# Refining a nanobody against a Caulobacteraceae Lipo-like protein

The starting design was a 125-residue nanobody (VHH) with no confidently predicted position on its target, a Lipo-like protein from Caulobacteraceae. Every structure and outcome here reflects a model's view of the interface, not a laboratory measurement.

Target sequence: MQPPAGTAEVTGSVIYRERIMLAPPGVVTVTLADTSPMDAPAKVIATQVISDVRAPPINFKLAYDPAKIIPNHTYSVSARIEVDGKLRFITDTHTPVITRGAPTHVEMIAVGVPQT

Starting nanobody: QVQLVESGGGSVQAGGSLRLSCAASGSTSDIVTVGWFRQAPGKEREGVAALSTIRGTTYYANSVKGRFTVSLDNAKNTVYLQMNSLKPEDTALYYCAATTDFVRGPLSPRSYKYWGQGTQVTVSA

Predicted complex (target, then binder):
């Protein structure tokens, strides 16, 4: 199905390099945000929550309003993977999208967090 | 939600040492970065040191490099700030802060969501 007029999408996938299945299944949160200020919180534009995730790749599709995009701003996507309500994997770099020559289809690699 | 409680503040003569502790409770597995900040009377809150819980990377303000060390004890959910060679200029209320997202400005107060109440450090000449 085509998106409605005045709607655009950022698409892609999230992986992690560890060769493990998530048990119990995880929840992946993918976030599109305005990350222009380096020393301020990102301004969230769109979020997708993907449940019952067992293994990568985790495909995502984030809709946004292109009329609200400021051309000289920096936009980024990020992802978090939780299992049993606890953070298990996270992207720890910014993945630029949409503006300043950045793509709208991206692949993200999440890194494992220490378990305690 | 994350709660942070600082301890270890006190009075010390110049040249002395103190170790501050920041005990975290609540949803502590969500913490990605912990920072130490300080505020002297009439001055803005400034970043002192920070640590990424993901990669273990440490960050220090130029004024404290070589004198202060931030470290983490995951088993106790506690972050420490070891302060050596203290100077009167280090006198301030010291805060622990944490955030659950990756930050690009680890010494910027605006990057942090959760804050402790502060512990006073006083360094006499």
């Amino acid at each position: 199905m085509q998106p409605p007029a005045g709607t655009a999408e950022v698409t892609g996938s999230v992986i992690y390099r560890e060769r493990i299945m998530l048990a119990p299944p995880g929840v992946v949160t993918v976030t599109l945000a305005d990350t222009s200020p380096m020393d301020a919180p990102a301004k969230v534009i769109a979020t997708q929550v993907i449940s019952d995730v067992r293994a990568p790749p985790i495909n995502f599709k984030l809709a946004y309003d292109p009329a609200k995009i400021i051309p000289n701003h920096t936009y980024s996507v990020s992802a978090r993977i939780e299992v049993d309500g606890k953070l298990r994997f996270i992207t720890d770099t910014h993945t630029p999208v949409i503006t300043r020559g950045a793509p709208t289809h991206v692949e993200m690699i999440a890194v494992g967090v220490p378990q305690t | 939600q994350v709660q942070l409680v600082e301890s270890g503040g006190g009075s010390v003569q110049a040249g002395g040492s103190l170790r501050l502790s920041c005990a975290a409770s609540g949803s502590t597995s969500d913490i990605v970065t912990v920072g130490w900040f300080r505020q002297a009377p009439g001055k803005e809150r400034e970043g002192v040191a920070a640590l990424s819980t993901i990669r273990g990377t440490t960050y220090y303000a130029n004024s404290v490099k070589g004198r202060f060390t931030v470290s983490l004890d995951n088993a106790k959910n506690t972050v420490y700030l070891q302060m050596n060679s203290l100077k009167p200029e280090d006198t301030a209320l010291y805060y622990c802060a944490a955030t659950t997202d990756f930050v690009r400005g680890p010494l910027s107060p605006r990057s942090y969501k959760y804050w402790g109440q502060g512990t006073q450090v006083t360094v006499s000449a």

Residues are numbered sequentially along each chain, not by an antibody scheme. All replacements were in the binder. Each mutant was built on and compared with the best design so far, called the reference.

## Mutant 1

Together, p.Asp101Arg and p.Ser108Gln in CDR3 were predicted to disfavor complex formation. Neither mutant nor reference had a reliable pose, so contacts could not explain the difference. The starting design was kept.

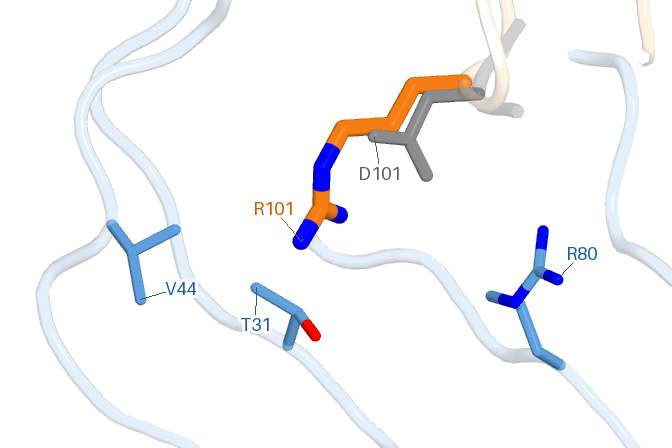
The p.Asp101Arg site with target Thr31, Val44 and Arg80, showing the old side chain in gray, the new in orange and target residues in blue. Here and below, any dashes link polar atoms that lie close in one sampled model; the text follows the consensus of the predictions, so the two can differ.

## Mutant 2

The CDR3 replacement p.Ser111Asn rendered the binder far more potent at binding in the model. A defined pose emerged, with Asn111 hydrogen-bonded to the backbone of target Met38. The amide reaches farther than serine's hydroxyl and may have anchored CDR3 to this target loop. This mutant became the reference.

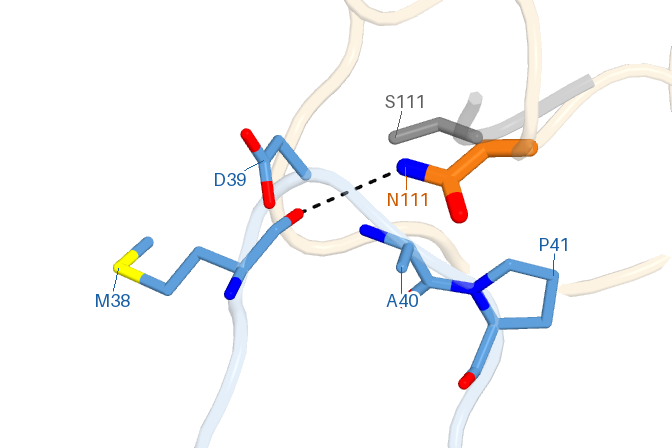
The p.Ser111Asn site with target Met38, Asp39, Ala40 and Pro41.

## Mutant 3

With p.Arg110Lys and p.Asn111Thr in CDR3, predicted affinity came out behind the reference. Thr111 lay against target Ala40 but lacked the Met38 hydrogen bond, while Lys110 only grazed the loop where arginine had rested on Ala40. Framework Asn74 also left target Thr116. The missing hydrogen bond was a plausible cause, though not isolated, and both replacements were dropped.

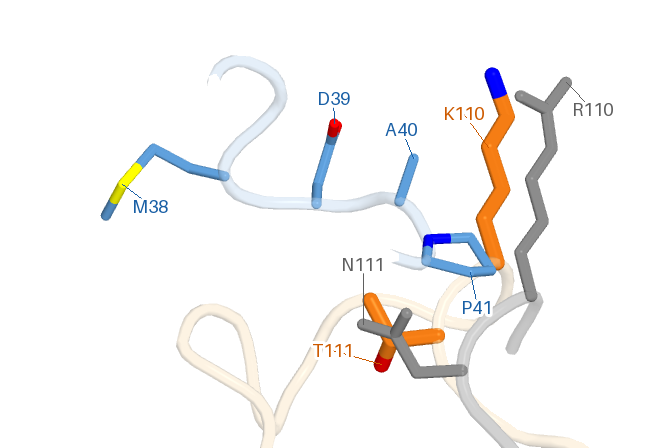
The p.Asn111Thr and p.Arg110Lys sites with target Met38 through Pro41.

## Mutant 4

Given p.Phe102Leu, p.Ser108Pro and p.Arg110Ser in CDR3, the mutant was expected to fall far short of the reference in binding. No dependable pose remained. Previously, Phe102 had packed against target Asp92 and Thr93, Ser108 had hydrogen-bonded to the Asp39 backbone, and Arg110 had touched Ala40. Blame could not be apportioned, and all three were discarded.

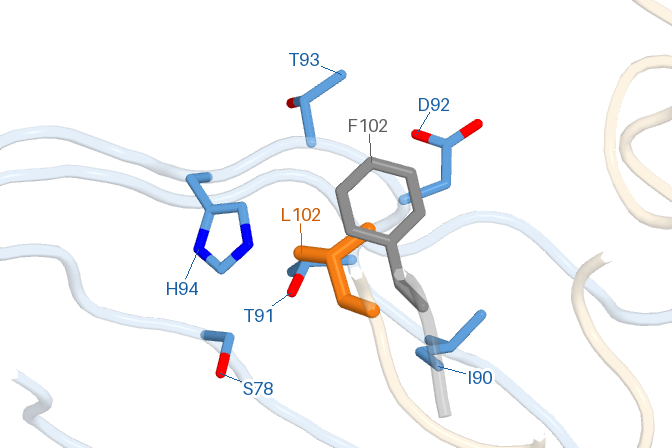
The p.Phe102Leu site with target Ser78 and Ile90 through His94.

## Mutant 5

In CDR3, p.Arg104Thr likely disfavored complex formation, according to the prediction. Arginine had hydrogen-bonded to the backbone of target Thr35 and lain against Met38. Threonine, apparently too short for that role, contacted His94 instead. Arg104 was retained.

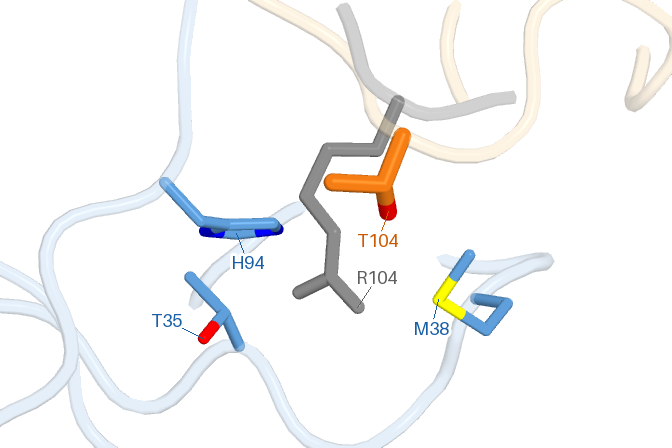
The p.Arg104Thr site with target Thr35, Met38 and His94.

## Mutant 6

Combining p.Arg55Gly in CDR2 with p.Gly105Val in CDR3 rendered the modelled binder less potent. Gly55 could not maintain arginine's salt bridge with target Asp92. Val105 packed against target Met38 and Asp39 but lacked glycine's backbone hydrogen bond to Met38. Binder Phe102 gained target His94, while Asn74, Arg110 and Asn111 lost contacts. Either replacement could have been responsible, and neither was kept.

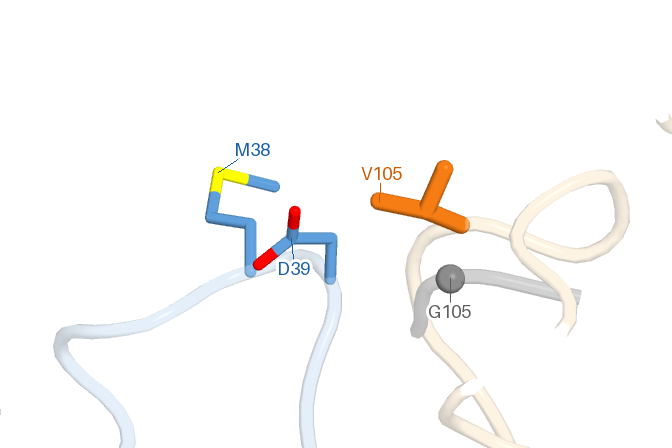
The p.Gly105Val site with target Met38 and Asp39.

## Mutant 7

With p.Arg104Tyr, p.Ser108Ile and p.Arg110Val in CDR3, computed affinity came out far behind. The mutant could not be placed with confidence. Three polar residues that had engaged target Thr35, Met38, Asp39 and Ala40 had become more hydrophobic, perhaps a poor match for a loop offering backbone hydrogen bonds. The reference stood.

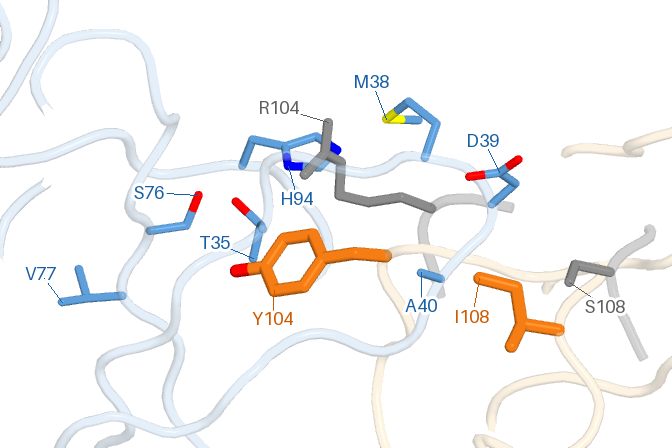
The p.Arg104Tyr and p.Ser108Ile sites with target Thr35, Met38, Asp39, Ala40 and His94.

## Mutant 8

Given p.Ser29Ile in CDR1 and p.Ser108Pro in CDR3, binding was expected to fall well short of the reference. The pose again became uncertain. Ser29 had only brushed target Lys86 and Val113, whereas Ser108 had bonded to Asp39. Proline, shared with mutant 4, restricts the backbone and may have distorted CDR3, although isoleucine could also have contributed. Both were dropped.

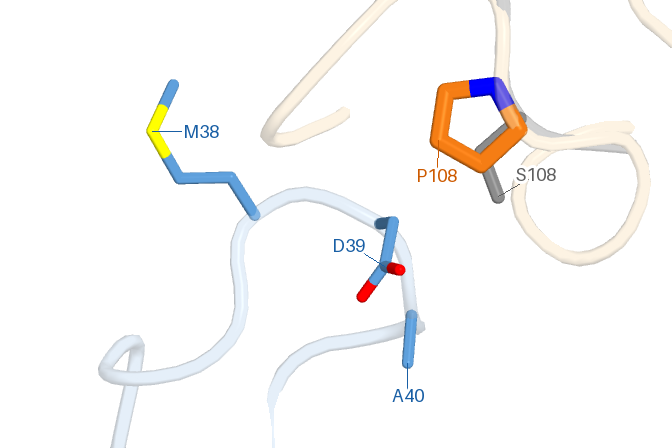
The p.Ser108Pro site, overlaid on the reference pose, with target Met38, Asp39 and Ala40.

## Mutant 9

The CDR3 pair p.Gly105Asn and p.Ser108Ala was predicted to favor complex formation. Asn105 hydrogen-bonded to target Asp39, in place of glycine's backbone bond to Met38. Ala108 still packed against Asp39 without serine's hydrogen bond, suggesting that a small side chain sufficed there. Credit belonged to the pair, and this mutant became the reference.

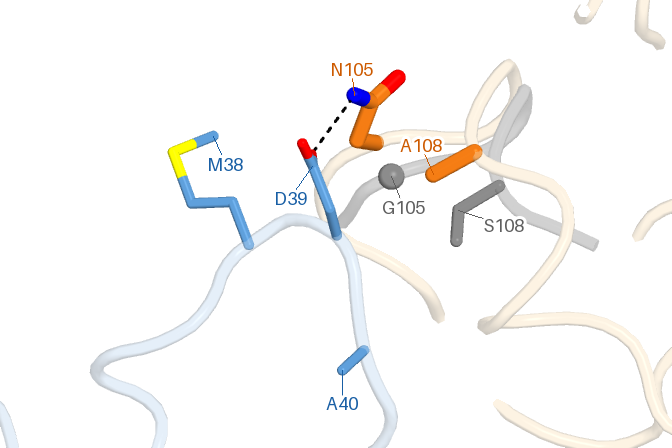
The p.Gly105Asn and p.Ser108Ala sites with target Met38, Asp39 and Ala40.

## Mutant 10

Introducing p.Thr53Tyr and p.Arg55Ser in CDR2 with p.Asn105Trp in CDR3 left the binder far less potent in the model. Position 53 remained marginal to target Pro114, and Ser55 lost the Asp92 salt bridge. Trp105 traded the Asp39 hydrogen bond for bonds to the target backbone at Thr35 and Pro37 and packing against Met38.

Binder Ile54, Arg104 and Arg110 gained contacts, but Arg104 and Asn111 let go of target Met38, and Ala108 of Asp39. The new interactions apparently did not compensate, and the reference was kept.

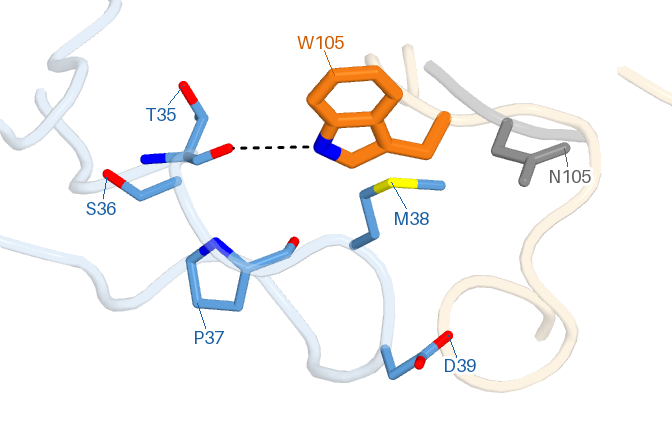
The p.Asn105Trp site with target Thr35 through Asp39.

## Mutant 11

With p.Phe102Pro and p.Arg110Gly in CDR3, predicted affinity came out about even. Pro102 packed against target Ile90 and Asp92 rather than Asp92 and Thr93. Gly110 scarcely reached Ala40, while binder Asn111 gained contact with target Asp39. Neither the aromatic ring nor this arginine seemed essential, but the reference was unchanged.

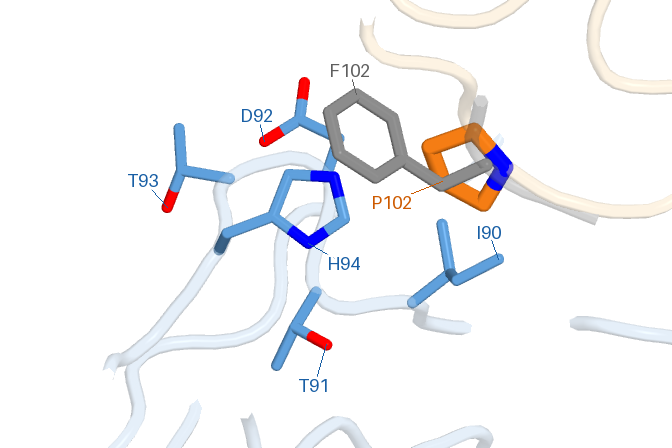
The p.Phe102Pro site with target Ile90 through His94.

## Mutant 12

Given p.Arg55Pro in CDR2, the mutant was expected to bind far more weakly than the reference. Proline made no lasting contact where arginine had packed against and ion-paired with target Asp92. Elsewhere, binder Asp101 lost its salt bridge to target Arg80, Arg104 left His94, and Asn105 gained a backbone bond to Met38. Losing the positive charge probably mattered, though proline could also have strained the loop. Arg55 stayed.

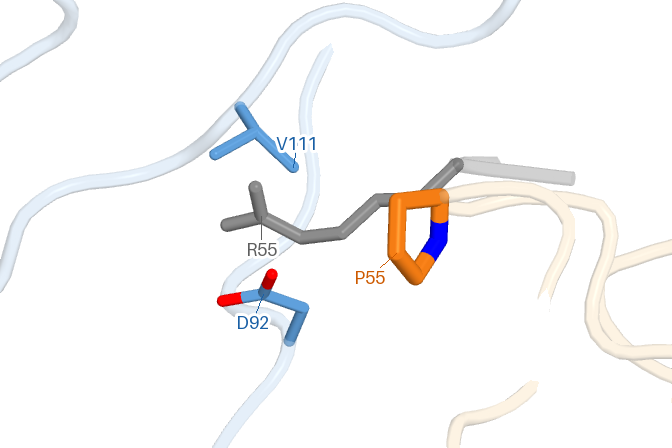
The p.Arg55Pro site with target Asp92 and Val111.

## Mutant 13

Alone, p.Phe102Leu in CDR3 left predicted complex formation essentially unaffected. Leucine preserved the packing against target Asp92 and Thr93 and added His94. The same shifts at binder positions 101, 104 and 105 appeared as in mutant 12, so they probably did not explain that mutant's large decline. The reference stood.

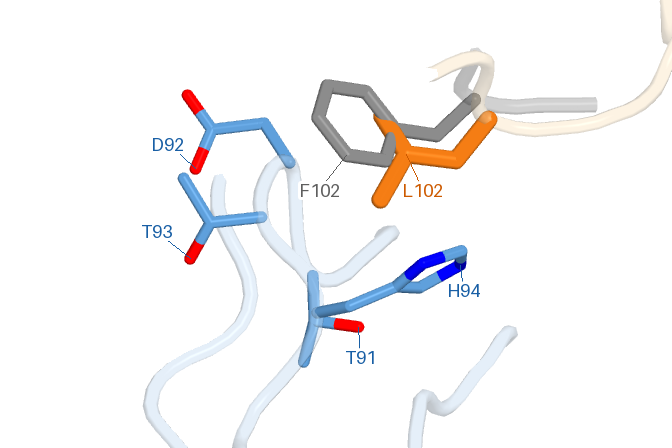
The p.Phe102Leu site with target Thr91 through His94.

## Mutant 14

In CDR2, p.Arg55Tyr rendered the modelled binder much less potent. Tyrosine still packed against target Asp92 and hydrogen-bonded to it, but could form no salt bridge. Binder Ile54 lost target Ile90, Asp101 lost Arg80, and Phe102 shifted from Thr93 to Thr91. A neutral donor seemed a poor substitute for the positive charge, and Arg55 was again retained.

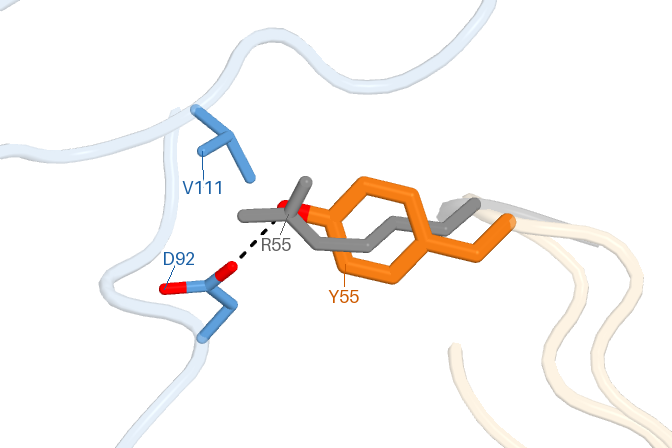
The p.Arg55Tyr site with target Asp92 and Val111.

## Mutant 15

With p.Asp30Asn and p.Thr33Tyr in CDR1 and p.Phe102Leu in CDR3, computed affinity came out ahead. Asp30 had only skimmed target Gly85, Lys86 and Leu87, whereas Asn30, whose amide can donate hydrogen bonds, bonded to the Leu87 backbone. Position 33 made no steady contact before or after, and the other contact changes matched mutant 13.

Because leucine alone had been neutral, the gain probably involved CDR1. Asn30 offered the visible explanation, but an indirect effect of Tyr33 remained possible. All three entered the new reference.

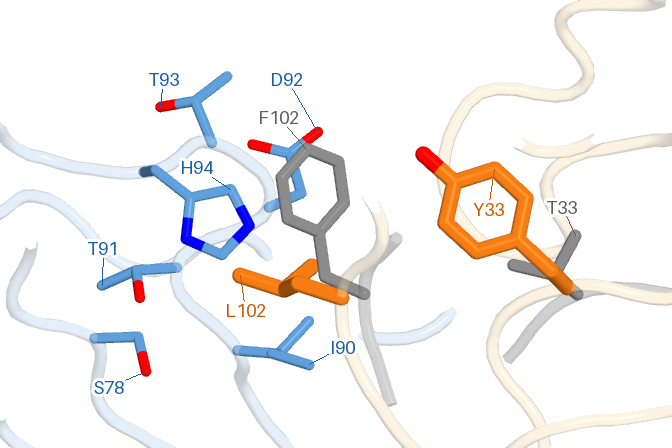
The p.Phe102Leu and p.Thr33Tyr sites with target Ser78 and Ile90 through His94.

## Mutant 16

Given p.Arg55Asp in CDR2 with p.Asp101Lys and p.Arg110Lys in CDR3, binding was expected to fall far short of the reference. No trustworthy pose was found. Asp101 had only grazed target Arg80, and Arg110 had rested on Ala40. The reversals at 55 and 101 would bring like charges near target Asp92 and Arg80, respectively, so repulsion was a reasonable but untested explanation. None was kept.

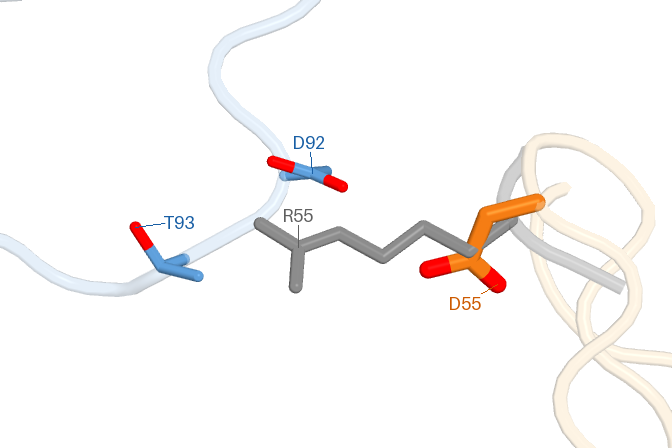
The p.Arg55Asp site, overlaid on the reference pose, with target Asp92 and Thr93.

## Mutant 17

Together, p.Ser29Leu in CDR1 and p.Ile54Lys in CDR2 were predicted to strongly disfavor complex formation. The model no longer settled on a pose. Ser29 had lain at the edge of target Lys86 and Leu87, while Ile54 had packed against Ile90 and Val113. A charge probably suited that hydrophobic patch poorly, although bulk at position 29 had also accompanied pose loss in mutant 8. Both were discarded.

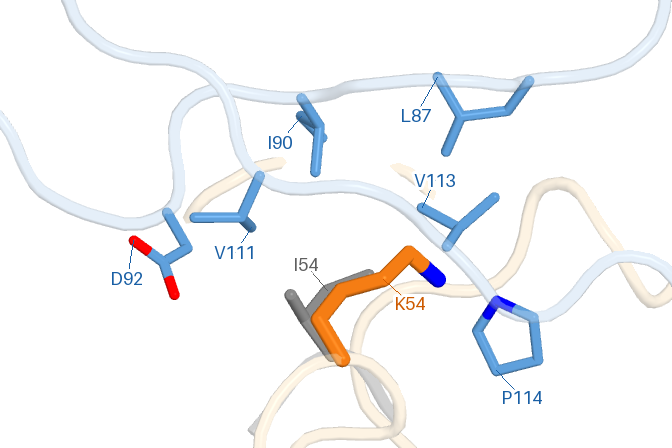
The p.Ile54Lys site with target Leu87, Ile90, Asp92, Val111, Val113 and Pro114.

## The final design and the target's preferences

Mutant 15 was the best overall, carrying p.Asp30Asn, p.Thr33Tyr, p.Phe102Leu, p.Gly105Asn, p.Ser108Ala and p.Ser111Asn. Its predicted binding far surpassed that of the starting design, with moderate confidence in the interface.

Final nanobody: QVQLVESGGGSVQAGGSLRLSCAASGSTSNIVYVGWFRQAPGKEREGVAALSTIRGTTYYANSVKGRFTVSLDNAKNTVYLQMNSLKPEDTALYYCAATTDLVRNPLAPRNYKYWGQGTQVTVSA

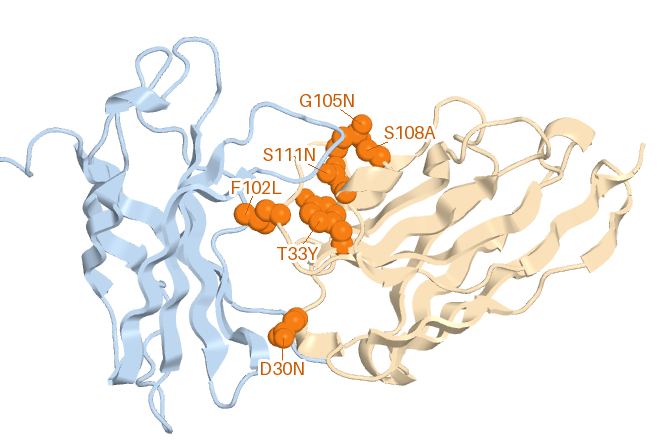
The final complex, with the target pale blue, the binder pale orange and side chains differing from the start as orange spheres.

The predictions favored hydrogen-bonding CDR3 side chains along the target loop from Thr35 to Ala40: Asn111 for the Met38 backbone, Asn105 for Asp39, and the long Arg104 for the Thr35 and Ser36 backbone. A small residue, alanine or serine, suited binder position 108.

In CDR2, they favored positively charged Arg55 opposite target Asp92 and hydrophobic Ile54 against Ile90 and Val113. Binder Asn30 added a bond to the target's Leu87 backbone, the Thr100 backbone bonded to Arg80, and framework Asn74 touched Thr116. Position 102 accepted several nonpolar side chains, and position 110 tolerated glycine in one combination.

The predictions argued most clearly against replacing Arg55 or shortening Arg104. On evidence from combined replacements only, they also discouraged threonine at 111, proline or isoleucine at 108, valine or tryptophan at 105, lysine at 54 and bulky hydrophobic residues at 29.